Substitutions in a nanobody designed against the chaperone NapD

The target is the chaperone NapD from Xanthomonadales.

Target sequence: MSQPGDDELHIASFVIQHRIDAAEGLATAIAASPELELAIPGETRSVVLCESADRYAVMDRIEQLRAVPGVLNVLLVYHHAEPRDALEAEVEARPETNLAGVHP

Starting nanobody, numbered sequentially along the chain: EVQLVESGGGVVQPGGSLRLSCAASGSDFIPLLAYWYRQAAGIERELIATIRKIGITWYVDSVKGRFTISRDNSENTMYLQMNSLRAEDTGLYYCAALAGVSDPIDDYWGQGTLVTVSS

Backbone model:
């Protein structure tokens, strides 16, 4: 039968900064991961979508992508979960604080 | 500027069907993820279906087997086919998209289309 969180869905976007020679290897690694999709390929900066029912997938995929040769940084720039309280239970922060939202 | 416009809502009897459409306007808009939410009166919006650019779908359990999300990237349009409708499906249905042609990546929302399932 269903486990807790069966209707849970995590949607995240990563901005990946990488060397020019890493773009193909990065695309290959992403294509091999069913939870990931190379949304906007770029020469040194690419945007990746992560969609998974597994609440740990976002962090696991970030660690995976950081290990790809020539990847310099993996920035979590968007994260949404359904039901919404799956994230709120772990983070009680001031209004306007978010995972990617350091404002000047 | 991207605008999402829903259509196809209406009044239908239980067991009936409706097909919702969501058209996007704006140059170079290709959603990374397109989705439908619904909102019944007095309740928070519920994500009910998603579809990725490559066609992979997800559905909340309450609509599995009854609703089908699809998208036509060449016409920049998303659809929700709703079959075997029930009274609890009544609500305002929003299309939404996660997209960005450049930084930043953000959500885009339609204004909603009303679906009423009533005898």
């Amino acid at each position: 039968m269903s486990q807790p969180g069966d209707d849970e869905l995590h949607i995240a976007s990563f901005v990946i900064q990488h060397r020019i020679d890493a773009a193909e290897g990065l695309a290959t690694a992403i294509a091999a991961s069913p939870e990931l999709e190379l949304a906007i390929p770029g020469e040194t900066r690419s945007v990746v979508l992560c969609e998974s029912a597994d609440r740990y997938a976002v962090m696991d995929r970030i660690e995976q992508l950081r290990a790809v040769p020539g990847v310099l940084n993996v920035l979590l720039v968007y994260h949404h979960a359904e039901p919404r309280d799956a994230l709120e239970a772990e983070v009680e922060a001031r209004p306007e604080t978010n995972l990617a939202g350091v404002h000047p | 500027e991207v605008q999402l416009v829903e259509s196809g809502g209406g009044v239908v009897q239980p067991g009936g069907s409706l097909r919702l459409s969501c058209a996007a306007s704006g140059s170079d808009f290709i959603p990374l993820l397109a989705y439908w939410y619904r909102q019944a009166a007095g309740i928070e919006r519920e994500l009910i279906a998603t579809i990725r650019k490559i066609g992979i779908t997800w559905y909340v359990d309450s609509v599995k087997g009854r609703f089908t999300i699809s998208r036509d990237n060449s016409e920049n349009t998303m659809y929700l086919q709703m079959n075997s409708l029930r009274a609890e499906d009544t609500g305002l249905y929003y299309c939404a998209a996660l997209a960005g042609v450049s930084d930043p990546i953000d959500d885009y929302w339609g204004q909603g289309t009303l679906v009423t399932v009533s005898s």

All structures and effects described here come from computational prediction, and none has been confirmed by experiment.

1. The I54S variant, altered in CDR2, is predicted to bind more tightly than the starting nanobody. Ile54 rests against target Glu37 and hydrogen-bonds to it through the backbone. Serine keeps that bond and adds another from its hydroxyl, which plausibly suits a carboxylate better than a hydrocarbon does. The binder also moves, gaining packing against target Leu9, Ile40 and Glu51 while its framework loses contacts with target His80 and Glu82. This variant becomes the reference, the design on which further substitutions are made and judged.

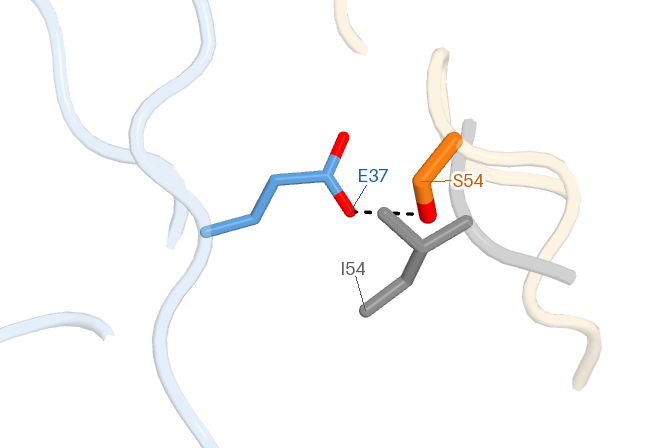
The I54S substitution beside target Glu37, with the old side chain in gray, the new one in orange and the target in blue. Dashes in these pictures mark polar contacts in a single prediction; the text counts only contacts that most of the models share.

2. With I105T in CDR3, predicted binding is weaker, and the reference keeps Ile105. Isoleucine lies against target Val47, whereas threonine meets target Val77 in a shifted pose that also lacks the salt bridge from binder Asp103 to target Arg45. A smaller, more polar side chain probably covers these strand valines less well.

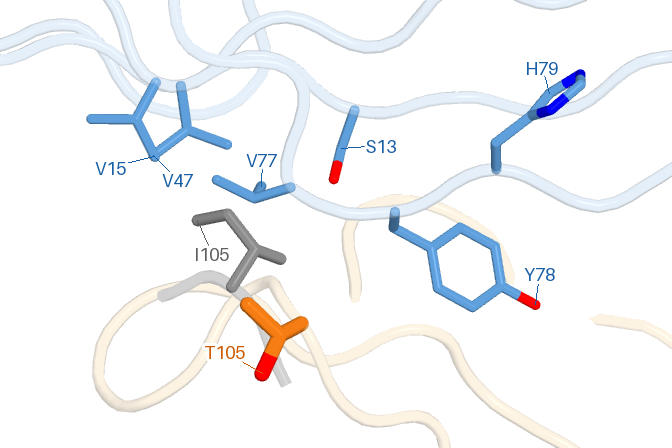
I105T among target Ser13, Val15, Val47 and Val77.

3. The CDR2 substitution K53L is predicted to bind much more weakly and is set aside. Lys53 hydrogen-bonds to the backbone of target Ala39 and, through its own backbone, to target Glu37. Leucine has no side-chain donor to offer Ala39, which may explain the loss, although the variant cannot be placed reliably enough to read its contacts.

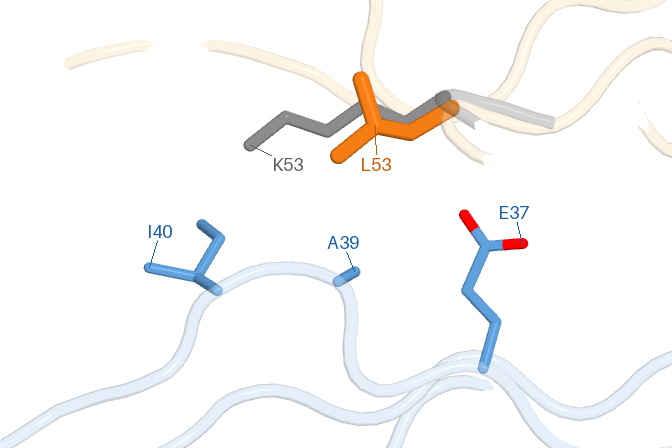
K53L overlaid on the reference pose, near target Glu37, Ala39 and Ile40.

4. Introducing G100E into CDR3 gives a variant predicted to bind more tightly. Gly100 only grazes target Ile40, while glutamate packs against it and forms a salt bridge with target Arg45. The pose adjusts as well: binder Tyr37 regains its hydrogen bond to target His80, and binder Leu98 moves from target His79 to Tyr78. The benefit could come from filling space beside Ile40, from the charge or from the repositioning. Glu100 is carried forward.

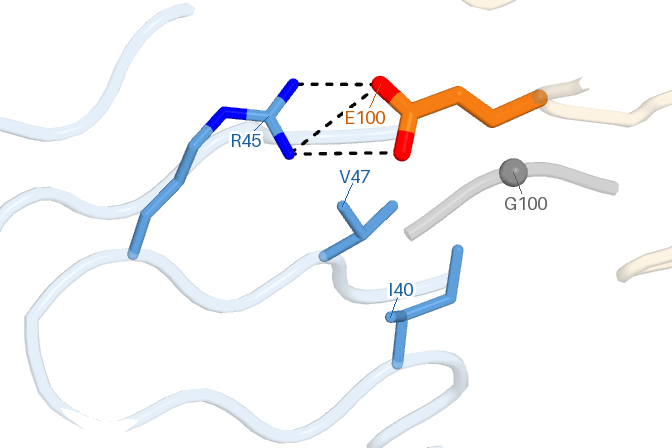
G100E with target Ile40, Arg45 and Val47.

5. For R52H in CDR2, the prediction is much weaker binding, so Arg52 stays. The arginine lies across target Glu37 and Leu49, hydrogen-bonds to the backbone of target Pro34 and pairs with target Glu51. No dependable complex emerges with histidine. Being shorter and mostly uncharged, it presumably can neither span these partners nor complement the acidic surface.

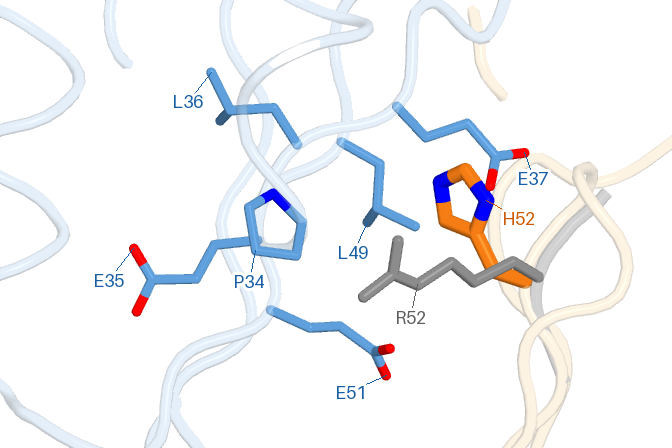
R52H superimposed on the reference pose, with target Pro34, Glu37, Leu49 and Glu51.

6. The double CDR2 variant S54G/W58R is predicted to bind much more weakly and is not kept. Gly54 retains the backbone bond to target Glu37 but lacks the hydroxyl bond. Arg58 exchanges the packing of tryptophan on target Leu9 for a salt bridge with target Glu51 and contacts with target Leu87 and Glu88. The binder shifts, and its Lys53 loses the backbone bond to Glu37. The new contacts evidently do not compensate, but this pair alone cannot show which substitution is responsible.

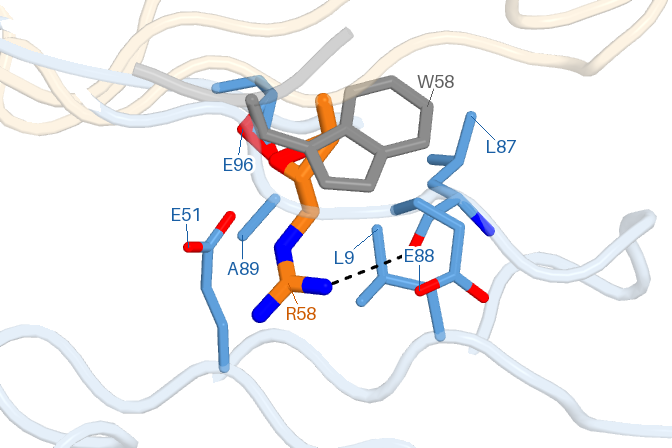
W58R with target Leu9, Glu51, Leu87 and Glu88.

7. Made alone, S54G is also predicted to bind much more weakly, and Ser54 is retained. The variant has no trustworthy pose, but glycine necessarily removes the hydroxyl that bonds to target Glu37 and may also loosen the loop. This substitution is therefore sufficient for a large loss, and the separate effect of W58R remains unknown.

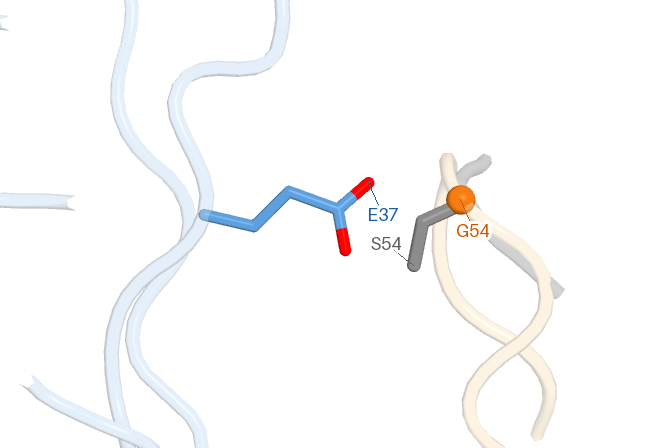
S54G placed on the reference pose beside target Glu37.

8. E100Q leaves predicted binding essentially unchanged. Glutamine still packs against target Ile40 but gives up the salt bridge to target Arg45. The advantage over glycine thus seems to owe more to a side chain that reaches Ile40 than to negative charge. The reference keeps Glu100.

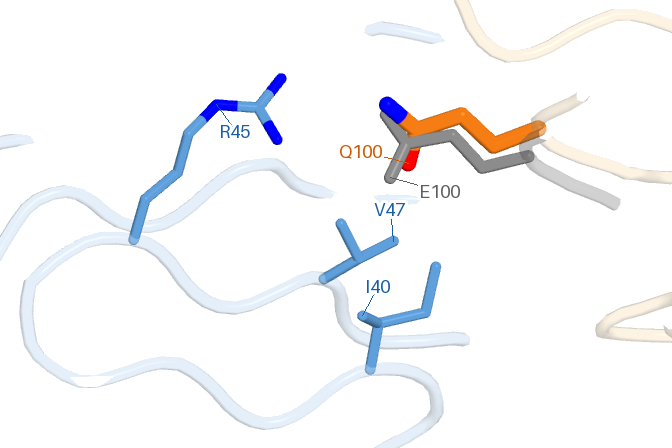
E100Q next to target Ile40, Arg45 and Val47.

9. A nanobody carrying Y35F in CDR1 is predicted to bind more tightly and becomes the reference. Tyr35 makes only marginal contact with target Tyr78, whereas phenylalanine settles against target Ile11. Removing the hydroxyl probably lets the ring sit more comfortably on this nonpolar strand residue, which binder Leu33 also touches.

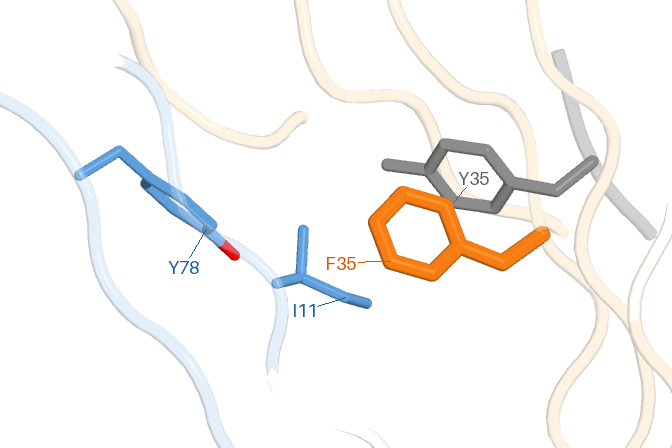
Y35F with target Ile11 and Tyr78.

10. Together, P31I/D103G yield tighter predicted binding, and both are carried forward. Position 31 in CDR1 has no persistent target contact as either proline or isoleucine, although neighboring binder Ile30 now reaches target Ile40. In CDR3, Asp103 scarcely contacts target Arg45, while Gly103 hydrogen-bonds to it through the backbone. Binder Ile105 loses its contact with target Ser13. Removing a proline and introducing a glycine could each let a loop settle differently, so neither can be credited alone.

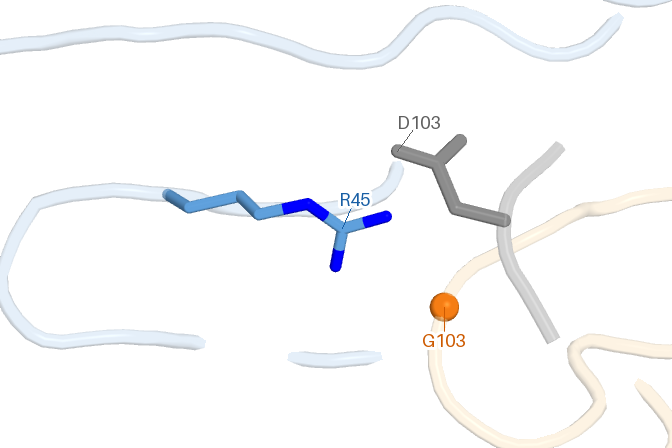
D103G beside target Arg45.

11. The S54D/I105V variant is predicted to bind much more weakly, leaving the reference as it is. Its position on the target is uncertain, so any explanation rests on the old contacts. Aspartate would put a negative charge beside target Glu37, where Ser54 makes a hydrogen bond, and valine would shorten the side chain that covers target Val47 and Val77. Either or both could contribute.

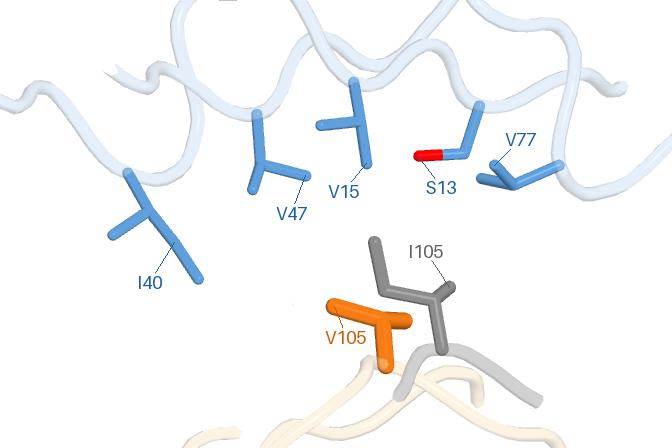
I105V overlaid on the reference pose, among target Val15, Ile40, Val47 and Val77.

12. With L33T in CDR1, the nanobody is expected to bind much more weakly, and the substitution is dropped. Leu33 sits on a hydrophobic patch formed by target Ile11 and Leu49. The variant gives no well-defined complex, but the shorter, polar threonine would probably leave that patch poorly covered.

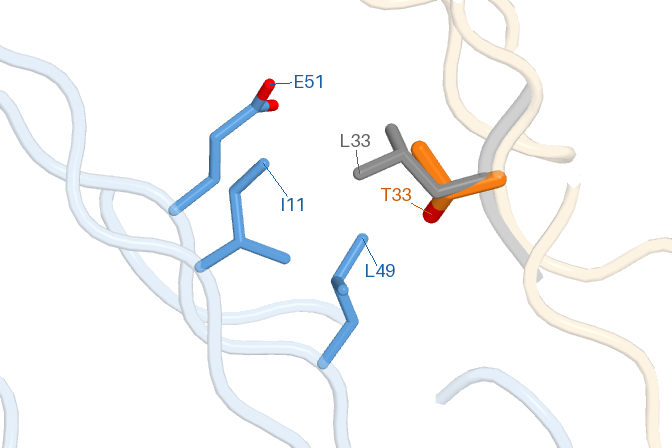
L33T on the reference pose, with target Ile11, Leu49 and Glu51.

13. At the same position, L33R is likewise predicted to bind much more weakly, so Leu33 remains. Again no reliable arrangement is found. Arginine has ample length and target Glu51 is nearby, yet it would bring a bulky charged group to target Ile11 and Leu49. Both replacements point to a need for a nonpolar side chain of about leucine's size.

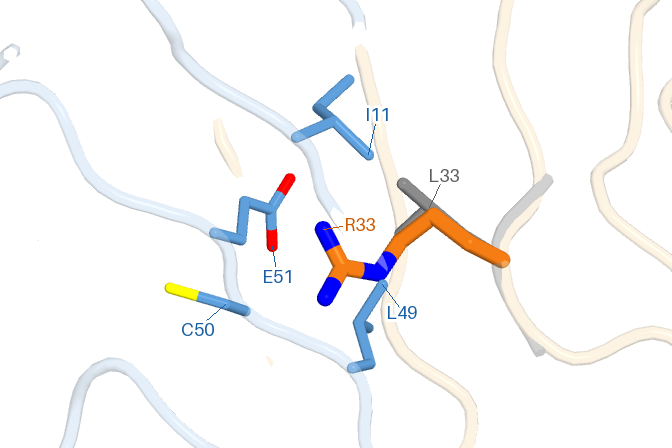
L33R superimposed on the reference pose, near target Ile11, Leu49, Cys50 and Glu51.

14. I105Y in CDR3 produces much weaker predicted binding and is not adopted. Tyrosine keeps the contact with target Val77 but trades target Val47 for Val15. As the binder moves, its Leu32 gains packing on target Ile40 and Val47, and its Asp107 loses the hydrogen bond to target Tyr78. The ring may be too large to replace isoleucine without some cost to the surrounding fit.

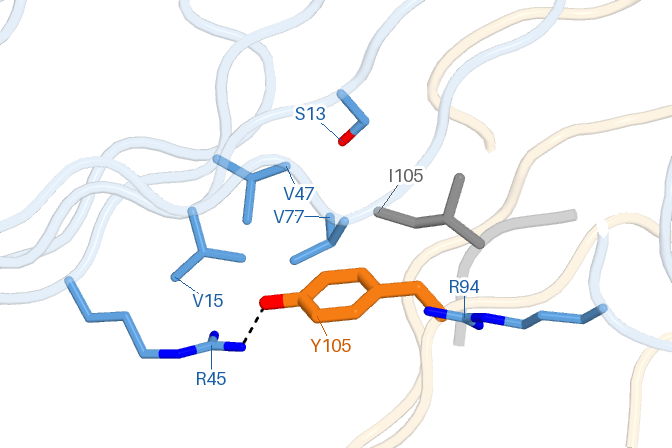
I105Y among target Val15, Arg45, Val47 and Val77.

15. The combination G103E/I105Y is predicted to bind more weakly than the reference, which is retained. Glu103 has no lasting target contact, so the backbone bond from Gly103 to target Arg45 is lost. Tyr105 now hydrogen-bonds to that arginine and touches target Val15, Val47 and Val77. The loss is smaller than with I105Y alone, suggesting that the altered loop accommodates the ring better, though the added contacts bring no net advantage.

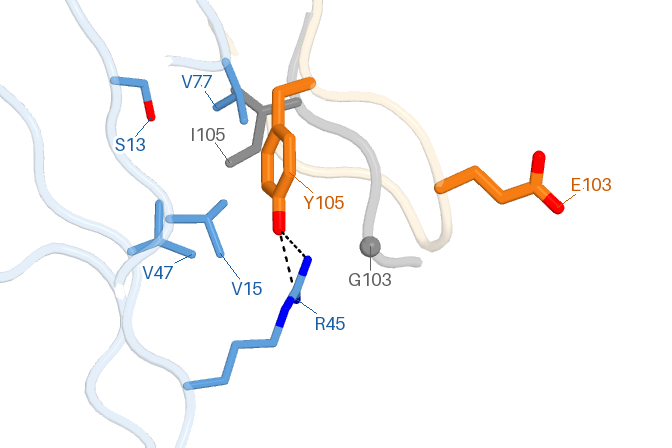
G103E/I105Y with target Val15, Arg45, Val47 and Val77.

16. D107Q, in CDR3, is predicted to bind about as tightly as the reference. Like aspartate, glutamine both packs against target Tyr78 and hydrogen-bonds to it, which suggests that the negative charge is dispensable. Asp107 is kept.

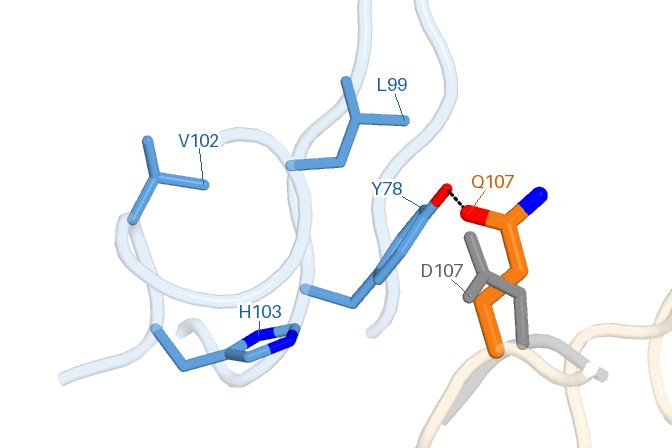
D107Q near target Tyr78, Leu99, Val102 and His103.

17. Predicted binding is also little changed by D107H, and the reference stands. Histidine preserves the hydrogen bond and the packing with target Tyr78, so a small polar ring appears acceptable here. Elsewhere, binder Leu32 gains contact with target Val47, while binder Tyr37 loses its bond to target His80.

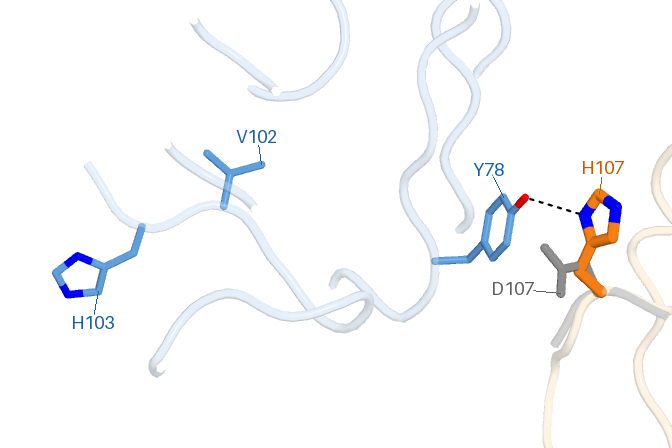
D107H with target Tyr78, Val102 and His103.

18. The D107Y variant is predicted to bind much more weakly and is discarded. Tyrosine still lies against target Tyr78 but no longer hydrogen-bonds to it. The pose changes, with binder Leu32 and Lys53 losing their contacts with target Ala39 and binder Tyr37 its bond to target His80. Aspartate, glutamine and histidine can all place a polar group at Tyr78, whereas the longer tyrosine may overshoot and displace the binder.

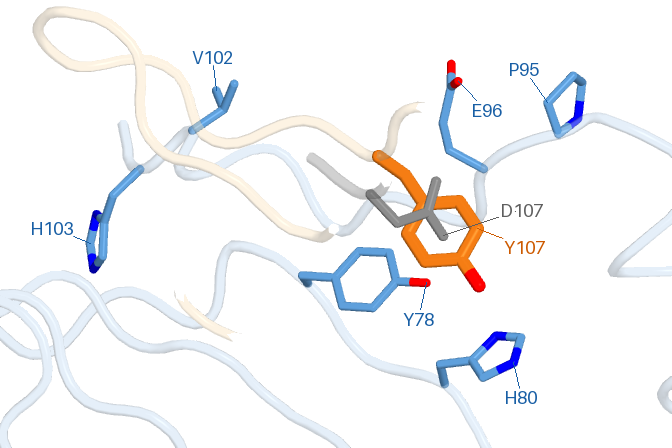
D107Y among target Tyr78, His80, Val102 and His103.

The highest-ranked design is variant 10, which carries P31I/Y35F/I54S/G100E/D103G and is predicted to bind much more tightly than the starting nanobody.

Its sequence is: EVQLVESGGGVVQPGGSLRLSCAASGSDFIILLAFWYRQAAGIERELIATIRKSGITWYVDSVKGRFTISRDNSENTMYLQMNSLRAEDTGLYYCAALAEVSGPIDDYWGQGTLVTVSS

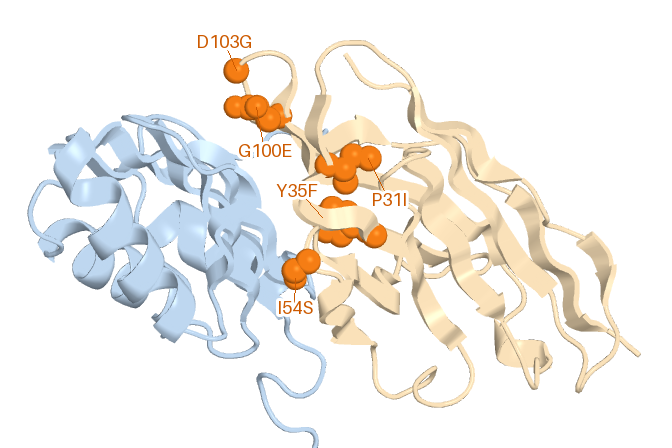
The whole final complex, with the target in pale blue, the binder in pale orange and the side chains that differ from the start as orange spheres.

Against NapD, the predictions favor closely fitting nonpolar side chains over the target's strands: binder Leu33 on target Ile11 and Leu49, binder Phe35 on target Ile11, and binder Ile105 on target Val47 and Val77. In CDR2 they favor hydrogen-bond donors, with Arg52 reaching target Pro34, Glu37 and Glu51, Lys53 meeting the backbone of target Ala39, and Ser54 offering its hydroxyl to target Glu37.

In CDR3, reach and hydrogen bonding appear to matter more than charge. Glutamate or glutamine serves at position 100 against target Ile40, and aspartate, glutamine or histidine at position 107 against target Tyr78. Binder Ile31 and Gly103 are supported only as a pair. The predictions argue against polar or charged replacements for binder Leu33, histidine at 52, leucine at 53, glycine at 54, threonine at 105, and tyrosine at either 105 or 107.